# Editing a nanobody against a bacterial SMI1/KNR4 family protein

The target is a bacterial SMI1/KNR4 family protein.

Target sequence: MTEIDQAVKRLVESGLAPRDFMCGCSEEEVNELEEFFGIQLPEAYRYFLERLGKSAGTFLIGTDFLFATLKQLRSEAEDLLETDNAPFRLSSRHFVFAVHQGYQFLFFDALAGDDPPVLHYLEGESEPKEVFPCFSRWLSNAVDDEIKAQEALEKGE

Starting nanobody, numbered sequentially along the chain: QVQLQESGGGLVEAGGSLRLSCLGSGLISSIDGNGWFRQAPGKEREFVASIRVRSGRTNYADSVKGRFTISRDNAKNTVYLQMSSLKPEDTAVYYCAGDLPLPAYVWGQGTQVTVSS

All structures and outcomes described here are computed predictions rather than experimental measurements.

## CDR3 and CDR2 along the target's strands

The first mutant changes Leu102 to Ser in the binder's CDR3, and it ranks about level with the starting design. The leucine lies against target His120, Val131 and Phe132, and its backbone hydrogen-bonds to target Gln104. The serine cannot be placed reliably, so the contacts leave this tolerance unexplained. The starting design remains the current lead.

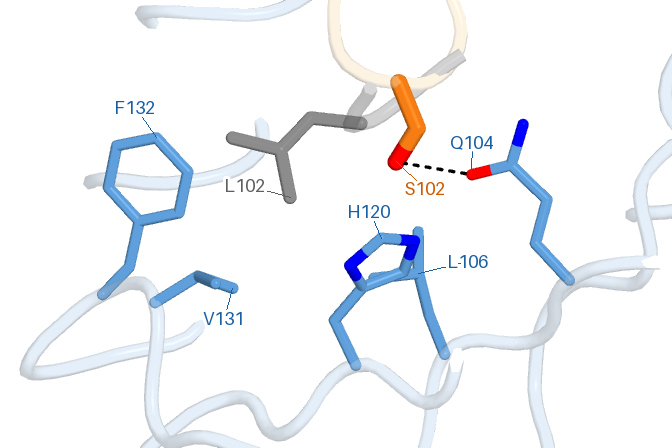
Leu102 to Ser near target Gln104, His120, Val131 and Phe132, with the old side chain gray, the new one orange and target residues blue. Each close-up shows one of several predicted models, with close polar atoms joined by dashes; some don't hold up in repeat predictions, and the text doesn't count them.

When Asp99 goes to Arg, also in CDR3, predicted affinity decreases. The aspartate hydrogen-bonds to target His100 and Tyr103 and rests against that tyrosine. The arginine's position is uncertain, but a long cation is probably a poor substitute for a short hydrogen-bond acceptor.

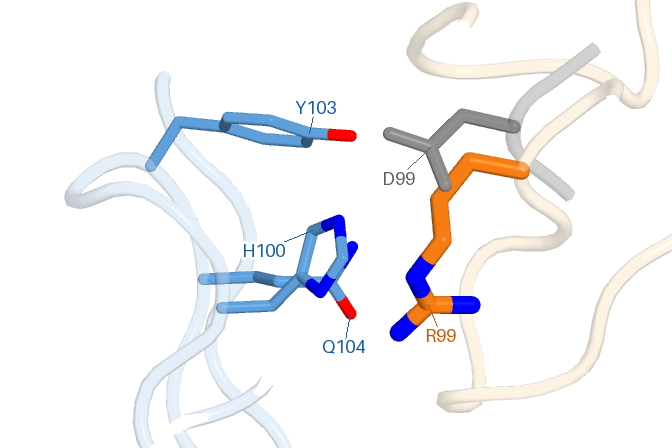
Asp99 to Arg, beside target His100, Tyr103 and Gln104.

Changing binder Pro103 to Asn makes little difference to the ranking. Proline touches target His100 and Leu106, whereas asparagine keeps only His100. Binder Ser50 and Asn59 gain contacts with target Gln101, perhaps offsetting that loss. The edit is not kept.

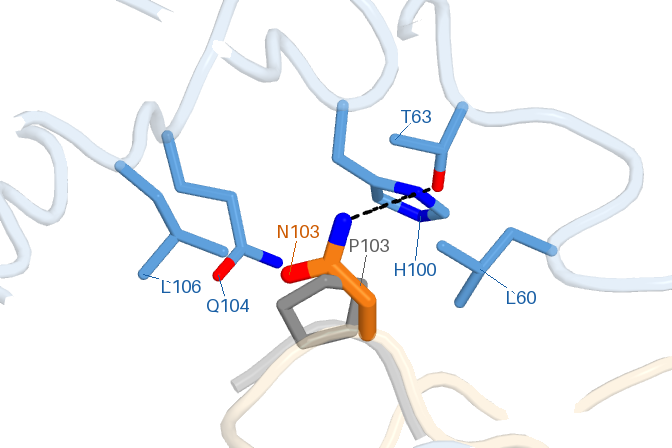
Pro103 to Asn, with target Thr63, His100 and Leu106.

In CDR2, Arg52 to Lys is expected to hurt binding. The arginine leans on target Tyr103 and forms a salt bridge with target Glu123. No dependable pose emerges for lysine, though the result suggests that positive charge alone is not enough here.

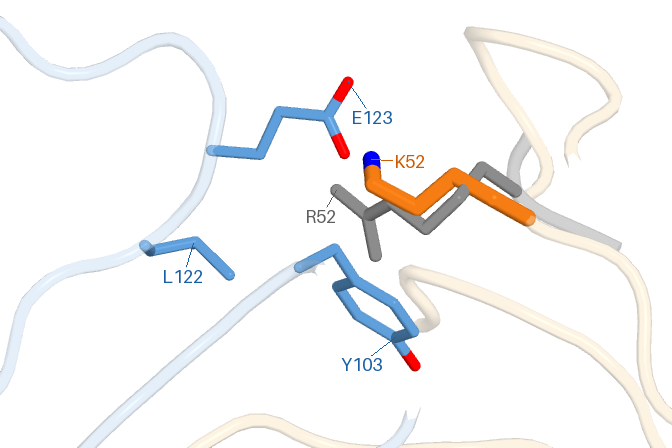
Arg52 to Lys, near target Tyr103, Leu122 and Glu123.

Back in CDR3, Asp99 to Lys ranks lower than the current lead. Like arginine, lysine has no well-defined placement, and its amine cannot accept hydrogen bonds as the carboxylate can. Target His100 and Tyr103 seem to prefer the aspartate, which stays.

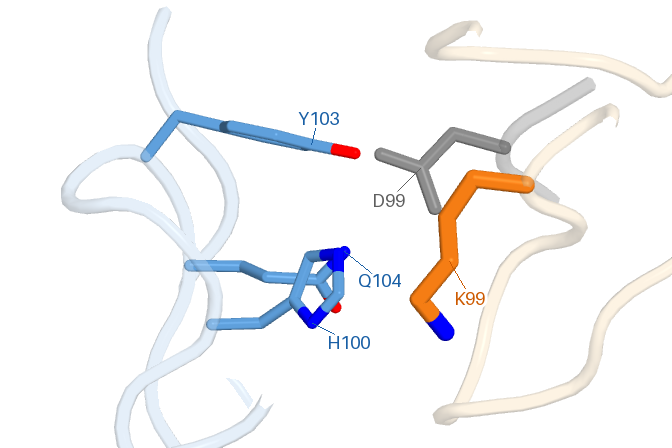
Asp99 to Lys, beside target His100, Tyr103 and Gln104.

## CDR3 between target Ile61, His100 and Glu146

With binder Tyr105 changed to His, predicted affinity increases. The tyrosine sits against target His100 and hydrogen-bonds to it. Histidine instead contacts target Ile61 and hydrogen-bonds to both the Ile61 backbone and Glu146, on a target helix. Linking loop and helix may explain the gain, although other contacts shift too: binder Ser50 and Asn59 engage target Gln101 further, binder Asp99 settles against His100, and binder Pro103 leaves target Leu106. This mutant becomes the current lead.

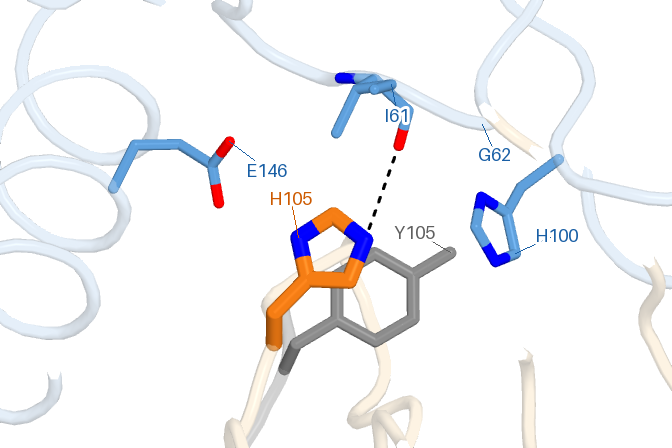
Tyr105 to His, among target Ile61, Gly62, His100 and Glu146.

On that background, binder Pro103 to Phe ranks higher. Here proline reaches only target Thr63 and His100, while phenylalanine also meets target Ala98, Gln104, Phe105 and Leu106. The larger ring probably covers this partly hydrophobic strand surface better, enough to outweigh a lost hydrogen bond between the binder's Leu102 backbone and target Gln104. Phe103 is carried forward with His105.

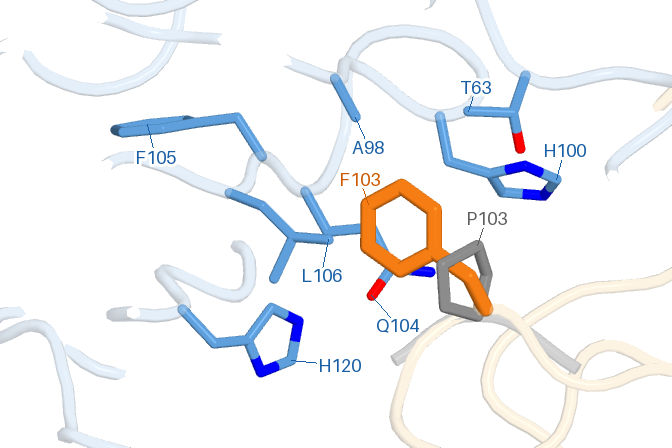
Pro103 to Phe, with target Thr63, Ala98, His100, Gln104, Phe105 and Leu106.

The next edit, binder His105 to Arg, is expected to help. In the current lead, the histidine's only steady contact is its hydrogen bond to target Glu146. Arginine makes a salt bridge there, lies along target Leu60 and Ile61, and hydrogen-bonds to the Ile61 backbone. Its aliphatic stem and charged tip appear to suit a site with hydrophobic residues beside an acid. Binder Arg45 and Trp107 lose touch with Ile61, and binder Phe103 with target Ala98, but the current lead now carries Phe103 and Arg105.

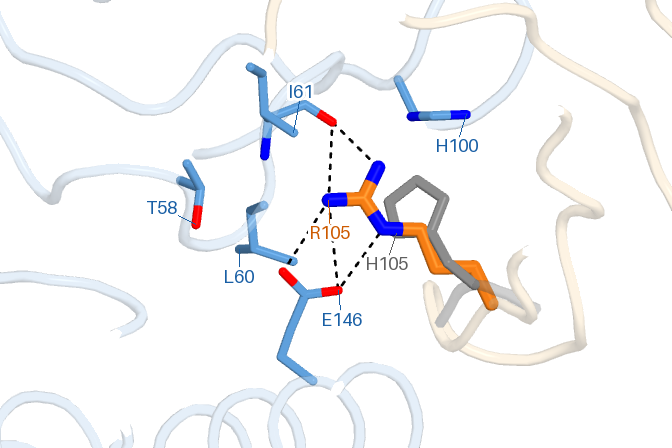
His105 to Arg, near target Leu60, Ile61 and Glu146.

## Around target Glu123, Asp145 and the strands

Replacing binder Arg52 with Met leaves predicted affinity essentially unchanged. Methionine still touches target Tyr103 and Glu123 but gives up the salt bridge and the hydrogen bond to the Glu123 backbone. Binder Arg54 picks up a bond to that backbone, and binder Asp99 gains contact with Tyr103. Given the lysine result, packing may matter more than charge here, with neighbors compensating. Arg52 stays.

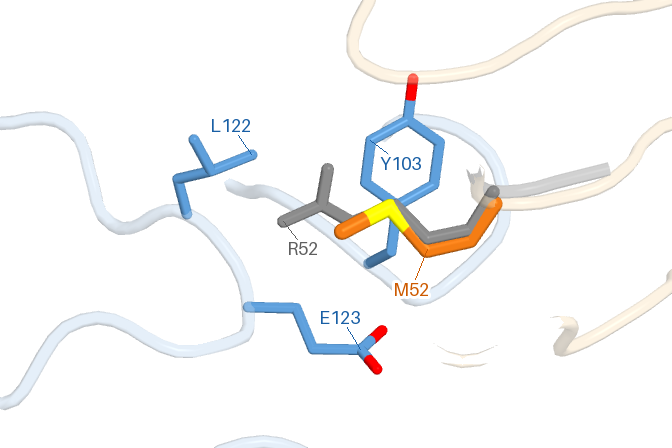
Arg52 to Met, near target Tyr103, Leu122 and Glu123.

Ala104 to Pro, in CDR3, ranks far lower. Both residues touch target Asp145, but neighboring binder Arg105 loses its packing against target Leu60 and Ile61, and binder Asp32 parts from target Tyr103. Proline restricts the backbone and removes an amide hydrogen, so it plausibly disturbs the loop shape that presents Arg105.

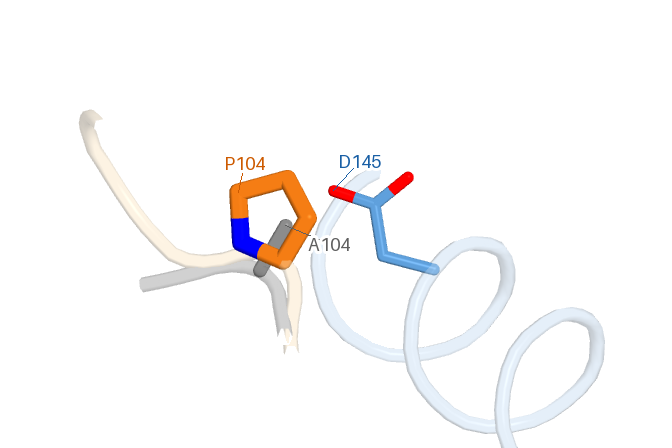
Ala104 to Pro, beside target Asp145.

For binder Asp99 to Leu, predicted affinity decreases sharply. Leucine only grazes target His100 and Tyr103, and the hydrogen bonds to them disappear. Other contacts rearrange: binder Arg105, for example, gains a bond to target Thr63 but loses packing on Ile61, and binder Phe37 leaves target Gly62. Since leucine roughly resembles aspartate in shape, the carboxylate is probably what this site needs, consistent with the arginine and lysine mutants.

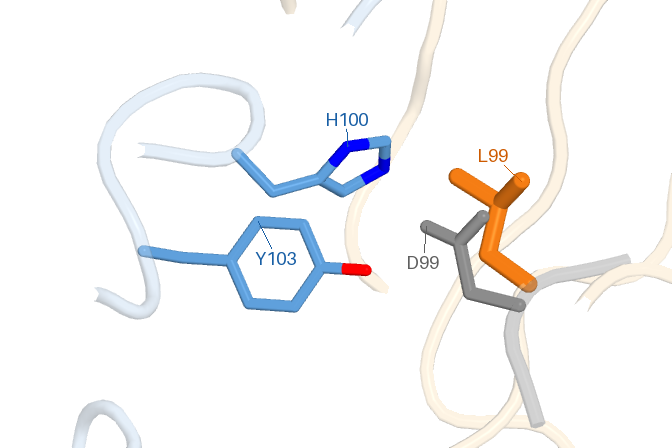
Asp99 to Leu, beside target His100 and Tyr103.

Trimming binder Leu102 to Ala is expected to hurt. In the current lead, leucine rests on target Val131; alanine merely brushes target Phe132, while binder Arg54 gains contact with target Gly124. Lost hydrophobic contact may contribute, but serine was tolerated in the starting design, so any need for bulk may depend on the surrounding loop.

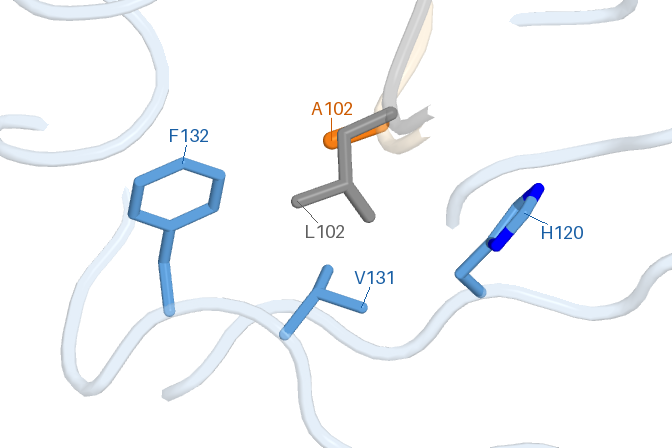
Leu102 to Ala, near target His120, Val131 and Phe132.

## The Gln101 region and CDR1

In CDR2, Asn59 to Tyr ranks lower. Tyrosine preserves the asparagine's hydrogen bond to the backbone of target Gln101 and adds packing against target Gln101 and Gly102. These contacts do not explain the decline, a reminder that touching more of the target need not improve a design.

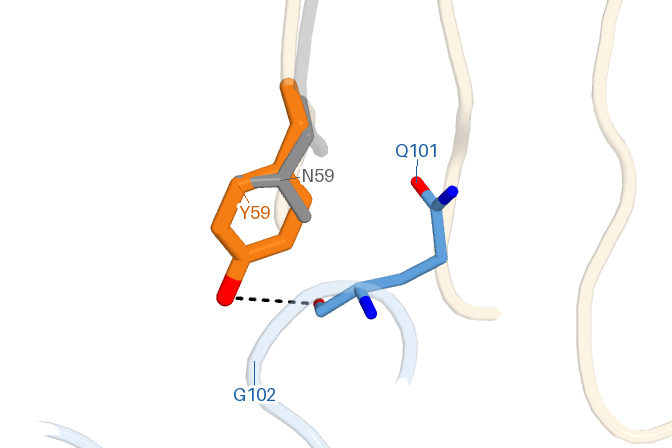
Asn59 to Tyr, beside target Gln101 and Gly102.

Ser30 to Thr, in CDR1, leaves the ranking about where it was. Neither residue makes a lasting contact with the target, so the extra methyl group presumably has nothing to act on. The current lead keeps its serine.

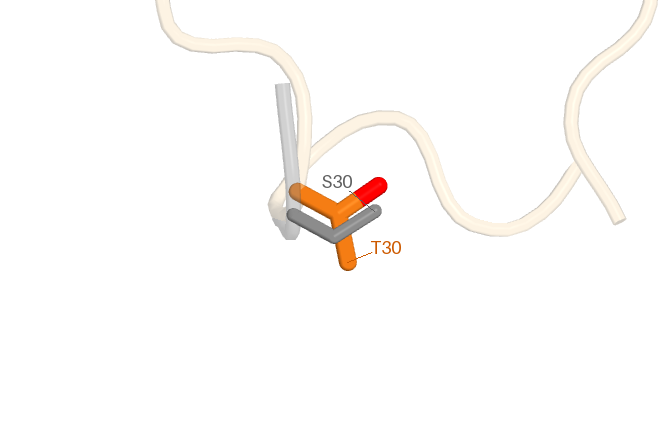
Ser30 to Thr, with no target residue close enough to draw.

When binder Arg105 goes to Trp, predicted affinity decreases. Tryptophan keeps the hydrogen bond to the target Ile61 backbone, but lies against target His100 and Gln101 instead of Leu60 and Ile61, and the Glu146 salt bridge is gone. Binder Arg45, Phe103 and Trp107 regain their earlier contacts, while binder Ser50 and Ala104 lose packing. Histidine and arginine both reach Glu146, and tyrosine and tryptophan do not, which points to that acid as the important partner.

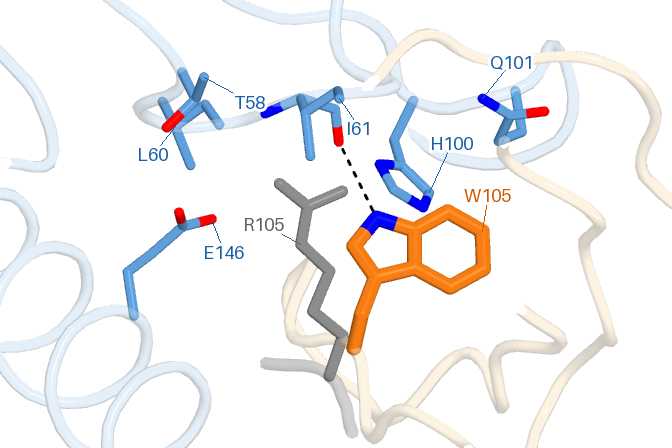
Arg105 to Trp, among target Leu60, Ile61, His100, Gln101 and Glu146.

## The whole interface

The best design carries Pro103 to Phe and Tyr105 to Arg, the latter reached through histidine, and it ranks far higher than the start.

Final sequence: QVQLQESGGGLVEAGGSLRLSCLGSGLISSIDGNGWFRQAPGKEREFVASIRVRSGRTNYADSVKGRFTISRDNAKNTVYLQMSSLKPEDTAVYYCAGDLPLFARVWGQGTQVTVSS

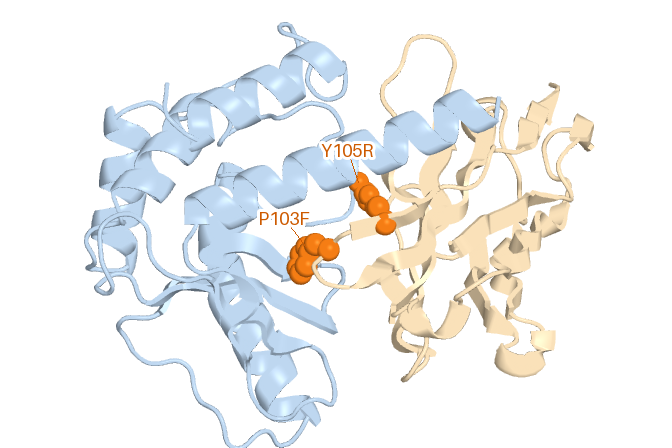
The final complex, with the target pale blue, the binder pale orange and the changed side chains, Phe103 and Arg105, as orange spheres.

The predictions favor a binder anchored by CDR3. They call for a short carboxylate at 99 to hydrogen-bond with target His100 and Tyr103, and an aromatic ring at 103 to cover the strands around target His100, Gln104 and Leu106. At 105 they prefer a long cation that lies along target Leu60 and Ile61 and pairs with Glu146.

Around that core, they favor keeping binder Ala104, Leu102 and Asn59. Binder position 52 accepts arginine or methionine, both of which rest against target Tyr103 and Glu123. The edits predicted to cost most are leucine at 99 and proline at 104. A positive charge at 99, lysine at 52, tyrosine at 59, alanine at 102 and tryptophan in place of Arg105 are also expected to weaken binding.